Mutations in a minibinder against a polyketide cyclase

The target is a polyketide cyclase from Propionibacteriaceae.

Target sequence: MTTETTEQLATTRTITASAEDIFAVLADPGQHGAIDGTGWVGAQRSAGTLHAVGDVFEMDMYHVNAGGAYVMRNQVIALDRPRTIGWLPIGQGPDGQWAPGGWIWRYDLEPVEGGTQVTLTYDWSQVPQFLRDQIPFPPFPISHLENSLANLERLVTR

Starting binder sequence: SFNPFNGDLSEEMLKKMLRFFKRVLKSVKHHNPRLARAARKSIKKTKKLIHAVKHGKHVSEKEKKELKKQGVEVFYLHLFLLQFIPVLEN

Folding the sequences together gives this model.
Amino acid sequence: MTTETTEQLATTRTITASAEDIFAVLADPGQHGAIDGTGWVGAQRSAGTLHAVGDVFEMDMYHVNAGGAYVMRNQVIALDRPRTIGWLPIGQGPDGQWAPGGWIWRYDLEPVEGGTQVTLTYDWSQVPQFLRDQIPFPPFPISHLENSLANLERLVTR
Amino acid sequence: SFNPFNGDLSEEMLKKMLRFFKRVLKSVKHHNPRLARAARKSIKKTKKLIHAVKHGKHVSEKEKKELKKQGVEVFYLHLFLLQFIPVLEN
């Protein structure tokens, strides 16, 4: 199931696993590279699992078009175990302070008969207007989200 | 909302901005011509402002505002690129 509004893109998949098992994977940044629907090249870096809004995690990334190795940092902005987890990518400015781009990733888990209905949402509603005027949001097709949910299913169902 | 360039453009801040723009340029110069060009323009303008400050010249509010605007654009475009490089190449 696919939902698009002017400021968000979402897709839903029913996964034959408990919400708690699915959430445990999502709350473990070490497993996020395997979930990535685009096949991003990266190693995870995580000091532990995610427990609360405000938690920060980093993903070691590699791409030749970025000049090689780099780090993506994310701040948890929603967490309600086992039903919701979401995060906001952030970058470091010239004074060492971290600032968001404004786009977010969010997973919502609804227990249903025989499994869990998982919705993945990409929301750009808080991206500054001048940037939205220059970048075509969403920057990817719905298949990016669909692939992430399919990969999540593979991880949790073995 | 956060703006990583929303401070005074002291000589110290200008030097931090110069290092930041050079880091972006090194990251993208062979792979994203538009962002590389934007980073180079920001480097050139930042060097001019550092020179003006060192020689006791007053820097206009218009010049400060334009450099801050360029800096914000470079910052957000770079962050966007790093998030979506695999998507943008395919």
């Amino acid at each position: 199931m696919t939902t698009e509004t002017t400021e968000q893109l979402a897709t839903t998949r029913t996964i034959t696993a408990s919400a708690e098992d699915i959430f445990a994977v999502l709350a473990d940044p070490g497993q996020h590279g395997a979930i990535d629907g685009t096949g991003w090249v990266g190693a995870q870096r995580s000091a532990g699992t995610l427990h609360a809004v405000g938690d920060v995690f980093e993903m070691d990334m590699y791409h030749v078009n970025a000049g090689g190795a780099y780090v993506m940092r994310n701040q948890v902005i929603a967490l309600d175990r086992p039903r919701t987890i979401g995060w906001l990518p952030i970058g470091q400015g010239p004074d060492g302070q971290w600032a968001p781009g404004g786009w977010i990733w969010r997973y919502d888990l609804e227990p249903v008969e025989g499994g869990t209905q998982v919705t993945l949402t990409y929301d750009w509603s808080q991206v500054p207007q001048f940037l939205r005027d220059q970048i075509p949001f969403p920057p990817f097709p719905i298949s990016h989200l669909e692939n992430s949910l399919a990969n999540l299913e593979r991880l949790v169902t073995r | 909302s956060f703006n990583p360039f929303n401070g005074d453009l002291s000589e110290e801040m200008l030097k931090k901005m110069l290092r930041f723009f050079k880091r972006v340029l090194k990251s993208v110069k062979h792979h994203n011509p538009r962002l590389a060009r934007a980073a180079r323009k920001s480097i050139k303008k930042t060097k001019k402002l550092i020179h003006a400050v060192k020689h006791g010249k007053h820097v206009s509010e218009k010049e400060k505002k334009e450099l801050k605007k360029q800096g914000v654009e470079v910052f957000y475009l770079h962050l966007f690129l790093l998030q979506f490089i695999p998507v943008l190449e395919n």

All structures and binding effects here are computed from modelled interfaces, not measured.

1. The mutant E73->L + F80->M + I85->N alters the starting binder, the first incumbent. In helix 3, E73 touches target F130 and F80 meets target W103, I135, F137 and P139; loop residue I85 rests on target H63, N65 and A66. The mutant is predicted to bind about as well as the incumbent and is set aside. Leucine reaches target L131 and I135, methionine keeps the phenylalanine's partners, and asparagine shifts to target W40. Gains and losses may cancel.

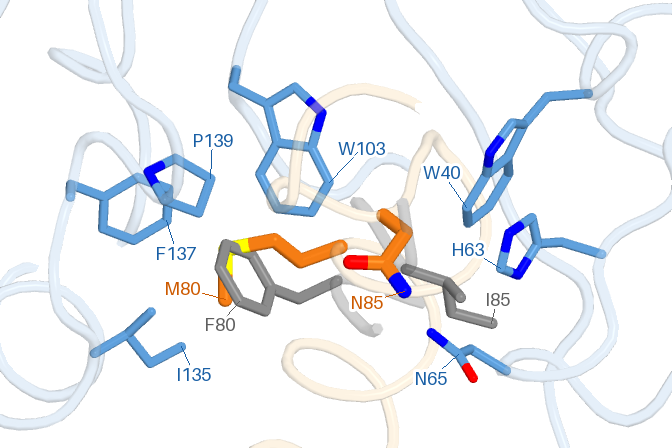
F80->M + I85->N near target W40, H63, W103 and F137, with old side chains gray, new ones orange and target residues blue. The close-ups each come from a single predicted structure, whose polar contacts are dashed; the description keeps to bonds found in a majority of the models.

2. L77->V shortens a helix 3 side chain lying against target L131 and I135. The mutation compromises predicted affinity and is dropped. Valine only grazes I135, so this hydrophobic patch probably needs the longer reach of leucine.

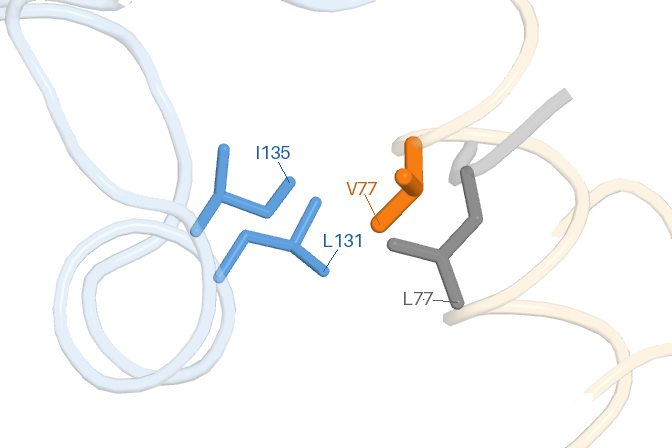
L77->V beside target L131 and I135.

3. E73->L, now alone, replaces the glutamate next to target F130. It favors binding in the model, and the mutant becomes the incumbent. Leucine lies against target Q134, and binder P4 gains contact with target A99. An uncharged side chain plausibly suits the edge of this largely nonpolar target helix. The result also suggests that the other mutations in mutant 1 together offset a benefit.

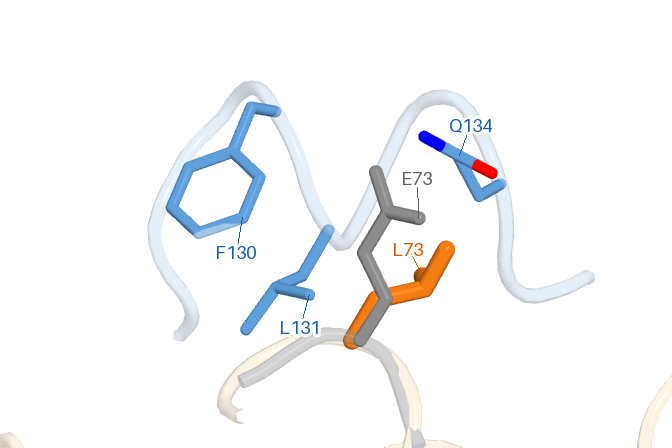
E73->L with target F130, L131 and Q134.

4. F20->P changes a helix 1 residue that rests on target P94. The mutant is expected to show much weaker binding than the incumbent and is discarded. No reliable bound arrangement emerges, so its contacts are unknown. Proline removes the aromatic ring and cannot donate a backbone hydrogen bond, and it may disrupt the helix that faces this target loop.

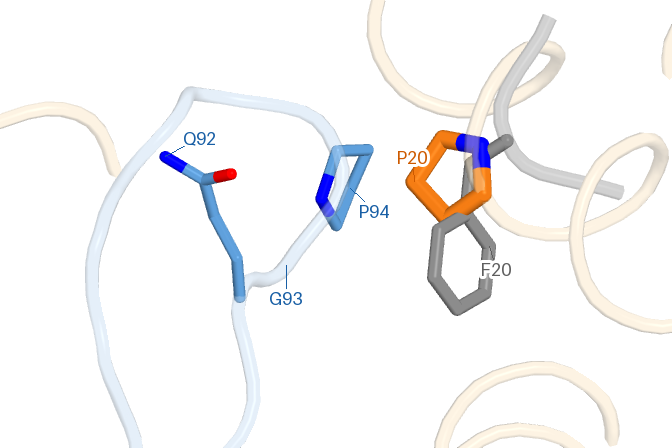
F20->P laid onto the earlier design's pose, near target Q92, G93 and P94.

5. Q83->Y replaces the glutamine at the end of helix 3, which touches target P89 in the incumbent. It renders the binder less sticky toward the target in the prediction and is not kept. Tyrosine retains P89 and adds target M72 and W103, while binder F84 loses target W105. The ring may disturb its neighbor, but the contacts do not clearly explain the loss.

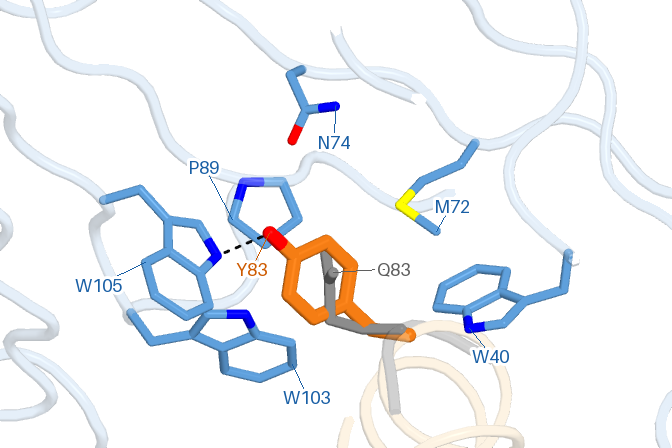
Q83->Y among target M72, P89, W103 and W105.

6. I85->P acts in the loop after helix 3, where isoleucine contacts target H63, N65 and A66. The predicted outcome is a gain of affinity, and this mutant becomes the incumbent. Proline sits against target W40 and H63, with a backbone hydrogen bond to target N65. Binder F84 also reaches W40, and binder Q83 forms a hydrogen bond to target Y122. Proline restricts the backbone and may hold the loop in a shape that fits these aromatic residues.

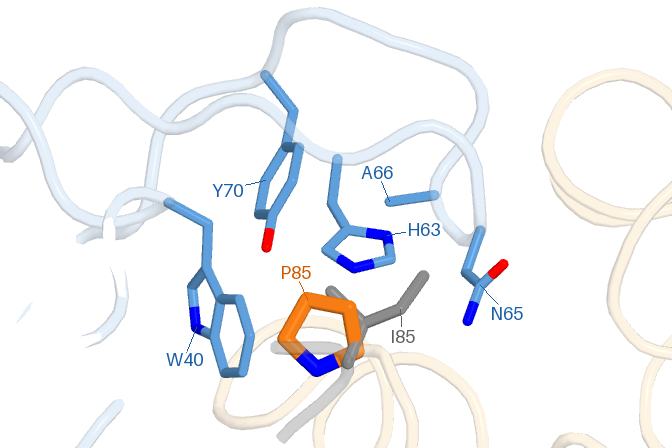
I85->P near target W40, H63 and N65.

7. F80->Y + L82->Y + P85->W enlarges neighboring binder residues. F80 lies among target W103, I135, P136, F137 and P139, L82 adjoins target Y70, and P85 meets target W40, H63 and N65. The mutant is predicted to bind far less avidly than the incumbent and is rejected. The tyrosines at 80 and 82 form hydrogen bonds to the backbone of target P136 and A66, respectively, and the tryptophan bonds to H63. However, position 85 loses W40 and its backbone bond to N65, and binder S27 loses its bonds to target A66 and G67. Added bulk may unsettle the fit, although no single mutation can be blamed.

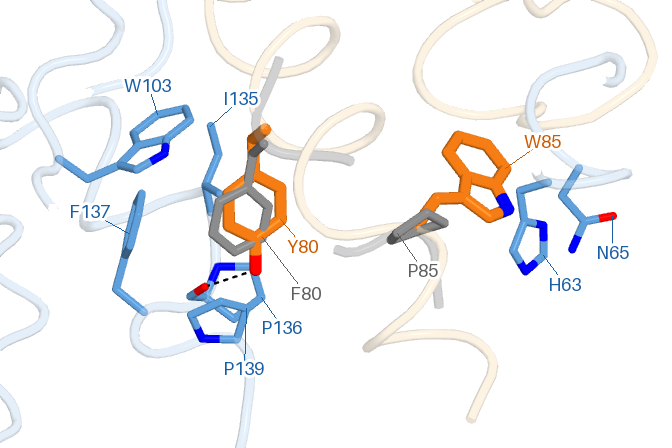
F80->Y + P85->W with target H63, N65, W103, P136 and F137.

8. V72->N puts a polar residue in helix 3 where valine touches target L131. The mutation spares predicted affinity, and the incumbent stands. Asparagine makes only marginal contact with L131, which suggests that the valine's packing contributes little.

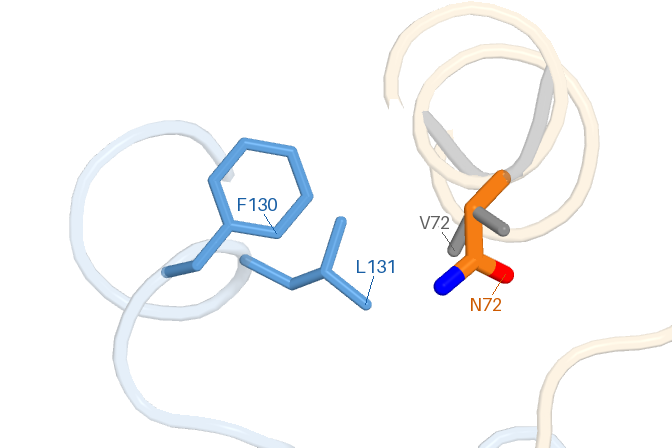
V72->N beside target F130 and L131.

9. F2->Y + Q83->W + V87->G changes both ends of the binder. F2 rests on target P100, Q83 forms hydrogen bonds to target W103 and Y122, and loop residue V87 touches target P139. The combination favors binding in the model and becomes the incumbent. Tyrosine stays on P100, glycine has little contact, and tryptophan spreads across target P89, W103, W105, Y122, P139 and F140. Binder R34 gains a hydrogen bond to target Q134, and binder Y76 gains one to the backbone of P100. Filling the aromatic pocket is a tempting explanation, but this mutant cannot separate the mutations' effects.

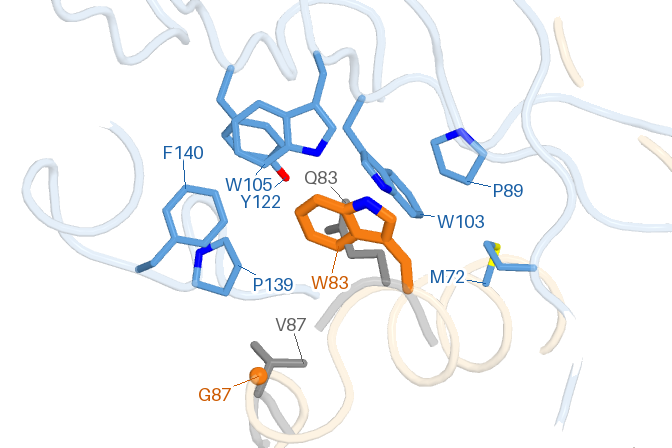
Q83->W + V87->G near target W103, W105, Y122, P139 and F140.

10. L79->Q replaces a helix 3 leucine nestled against target M72, P89, I90, G91 and W103. The mutant is expected to show much weaker binding than the incumbent and is discarded. Of those partners, glutamine keeps only W103. The likely cost is lost hydrophobic packing on the target's strands, together with a polar amide that finds no hydrogen bond to the target.

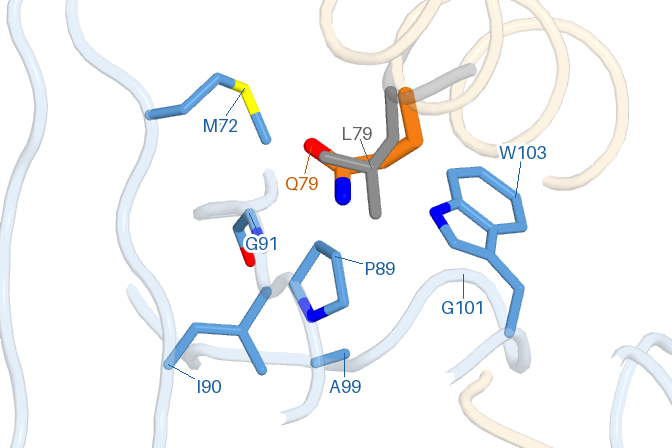
L79->Q with target M72, P89, I90, G91 and W103.

11. F20->W + F84->E + P86->L alters helix 1 and the binder's final loop. F20 touches target P94, F84 contacts target W40, P139 and F140, and P86 also meets W40. The mutations render the modelled binder far less sticky and are dropped. Tryptophan keeps P94 and bonds to the backbone of target Q92, and leucine keeps W40, but glutamate loses W40. A charge against nonpolar P139 and F140 is a plausible cause, though it is not tested alone.

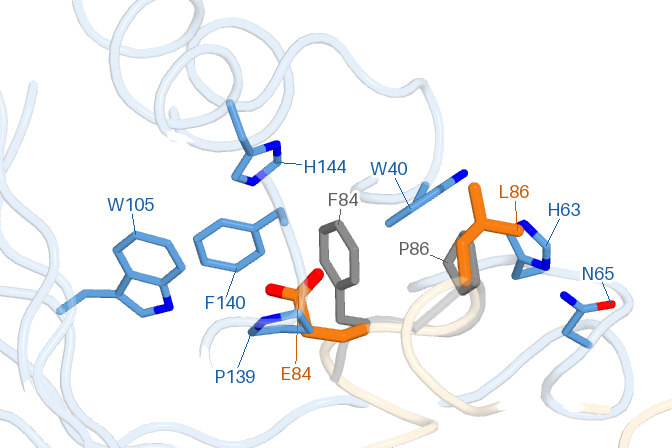
F84->E + P86->L near target W40, P139 and F140.

12. W83->S removes the large ring that contacts target P89, W103, W105, Y122, P139 and F140. The predicted outcome is essentially no change in affinity, and the incumbent keeps its tryptophan. Serine touches only W103, while binder L73 picks up target L131 and binder F84 picks up target H144. These shifts may compensate. Either way, the tryptophan appears dispensable here, which cautions against crediting it with the gain in mutant 9.

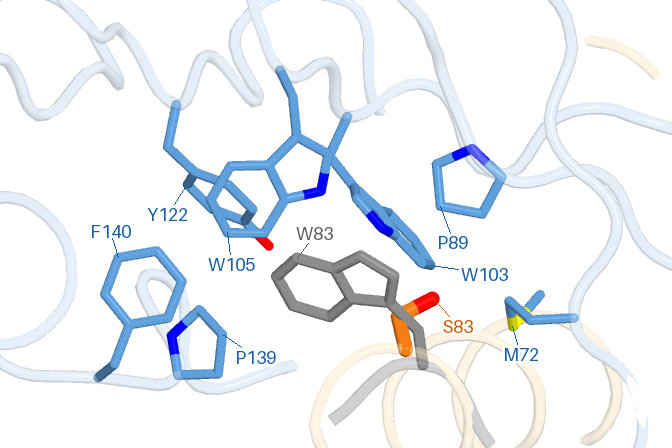
W83->S among target P89, W103, W105, Y122 and F140.

13. L79->Q + W83->S + P86->H replaces the leucine on target M72, P89, I90, G91 and W103, the tryptophan in the adjoining aromatic pocket, and the proline on target W40. The mutant is predicted to bind less avidly than the incumbent and is not kept. Glutamine and serine each retain only W103, serine with a hydrogen bond, while histidine keeps W40 and bonds to target H63. Given mutants 10 and 12, L79->Q is the probable liability. The predicted loss is smaller than with that mutation alone, so the others may soften it.

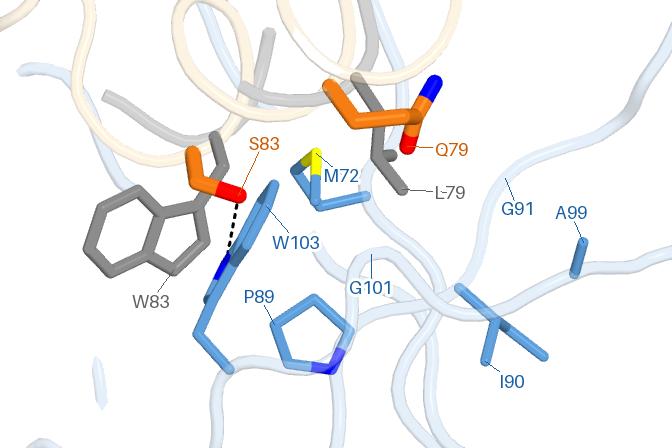
L79->Q + W83->S with target M72, P89, I90 and W103.

14. L73->K + F75->W + W83->S falls within helix 3. L73 touches target Q134, F75 covers target G91, G93 and A99, and W83 occupies the pocket around target W103. The combination spares predicted affinity, leaving the incumbent in place. Lysine turns to target F130, the new tryptophan bonds to the backbone of target Q92, and serine contacts target P89 and bonds to W103. Serine again appears tolerated, but opposing effects could be hidden at the other positions.

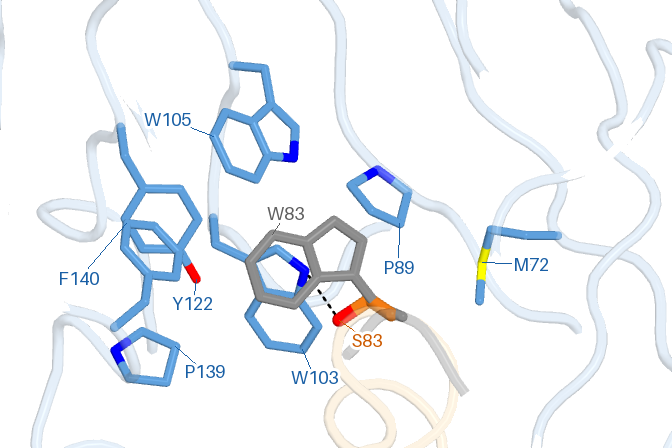
W83->S near target P89, W103, Y122 and P139.

15. L73->K, on its own, replaces the leucine against target Q134. It disfavors binding in the model and is rejected. Lysine lies against target F130, as the original glutamate does, and binder R34 and H31 lose hydrogen bonds to the backbone of target Q134 and V64, respectively. Both charges thus fare worse than leucine, suggesting a preference for a nonpolar residue. The accompanying mutations in mutant 14 may mask this penalty.

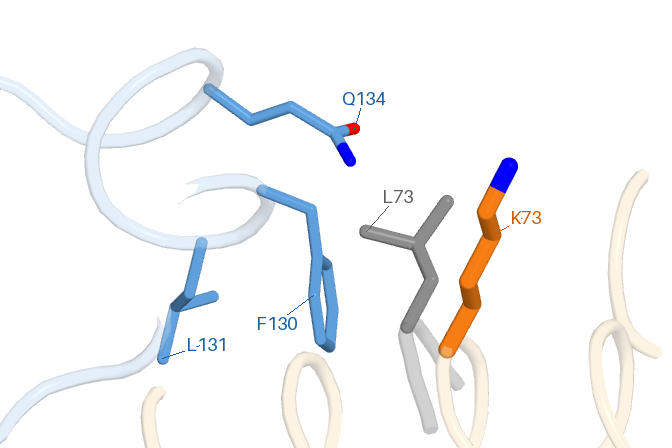
L73->K with target F130, L131 and Q134.

The best design overall is mutant 9, which carries F2->Y + E73->L + Q83->W + I85->P + V87->G relative to the start. It is predicted to bind far better than the starting binder, and its interface is modelled with confidence.

Final binder sequence: SYNPFNGDLSEEMLKKMLRFFKRVLKSVKHHNPRLARAARKSIKKTKKLIHAVKHGKHVSEKEKKELKKQGVLVFYLHLFLLWFPPGLEN

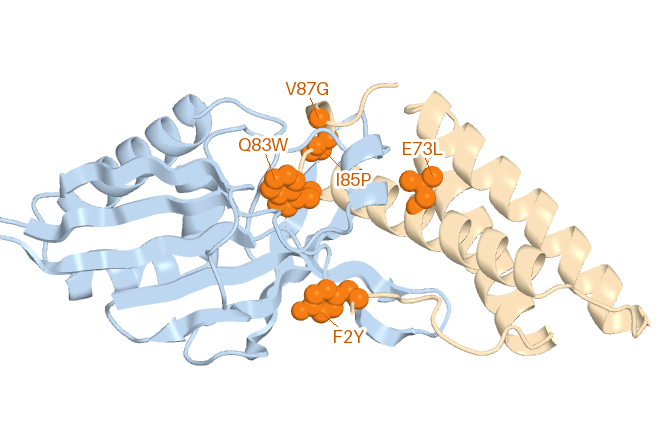
The final complex, with the target pale blue, the binder pale orange and side chains that differ from the start as orange spheres.

For this target, the predictions favor a largely hydrophobic face on binder helix 3. It needs leucine at 79 against target M72, P89, I90, G91 and W103, a side chain with leucine's reach at 77 for target I135, and leucine in preference to a charge at 73. Binder F75, Y76 and F80 also pack broadly, though their individual contributions are unresolved. In the following loop, the predictions favor proline at 85 against target W40 and H63 and, less certainly, phenylalanine at 84. Helix 1 presents F20 to target P94 and probably needs to stay intact.

Position 72 tolerates asparagine, and position 83 accepts tryptophan or serine in the final design, although tyrosine fares worse than glutamine in an earlier one. The predictions argue against a polar residue at 79, proline at 20 and simultaneous enlargement of 80, 82 and 85. Added contacts or hydrogen bonds do not by themselves signal better predicted binding.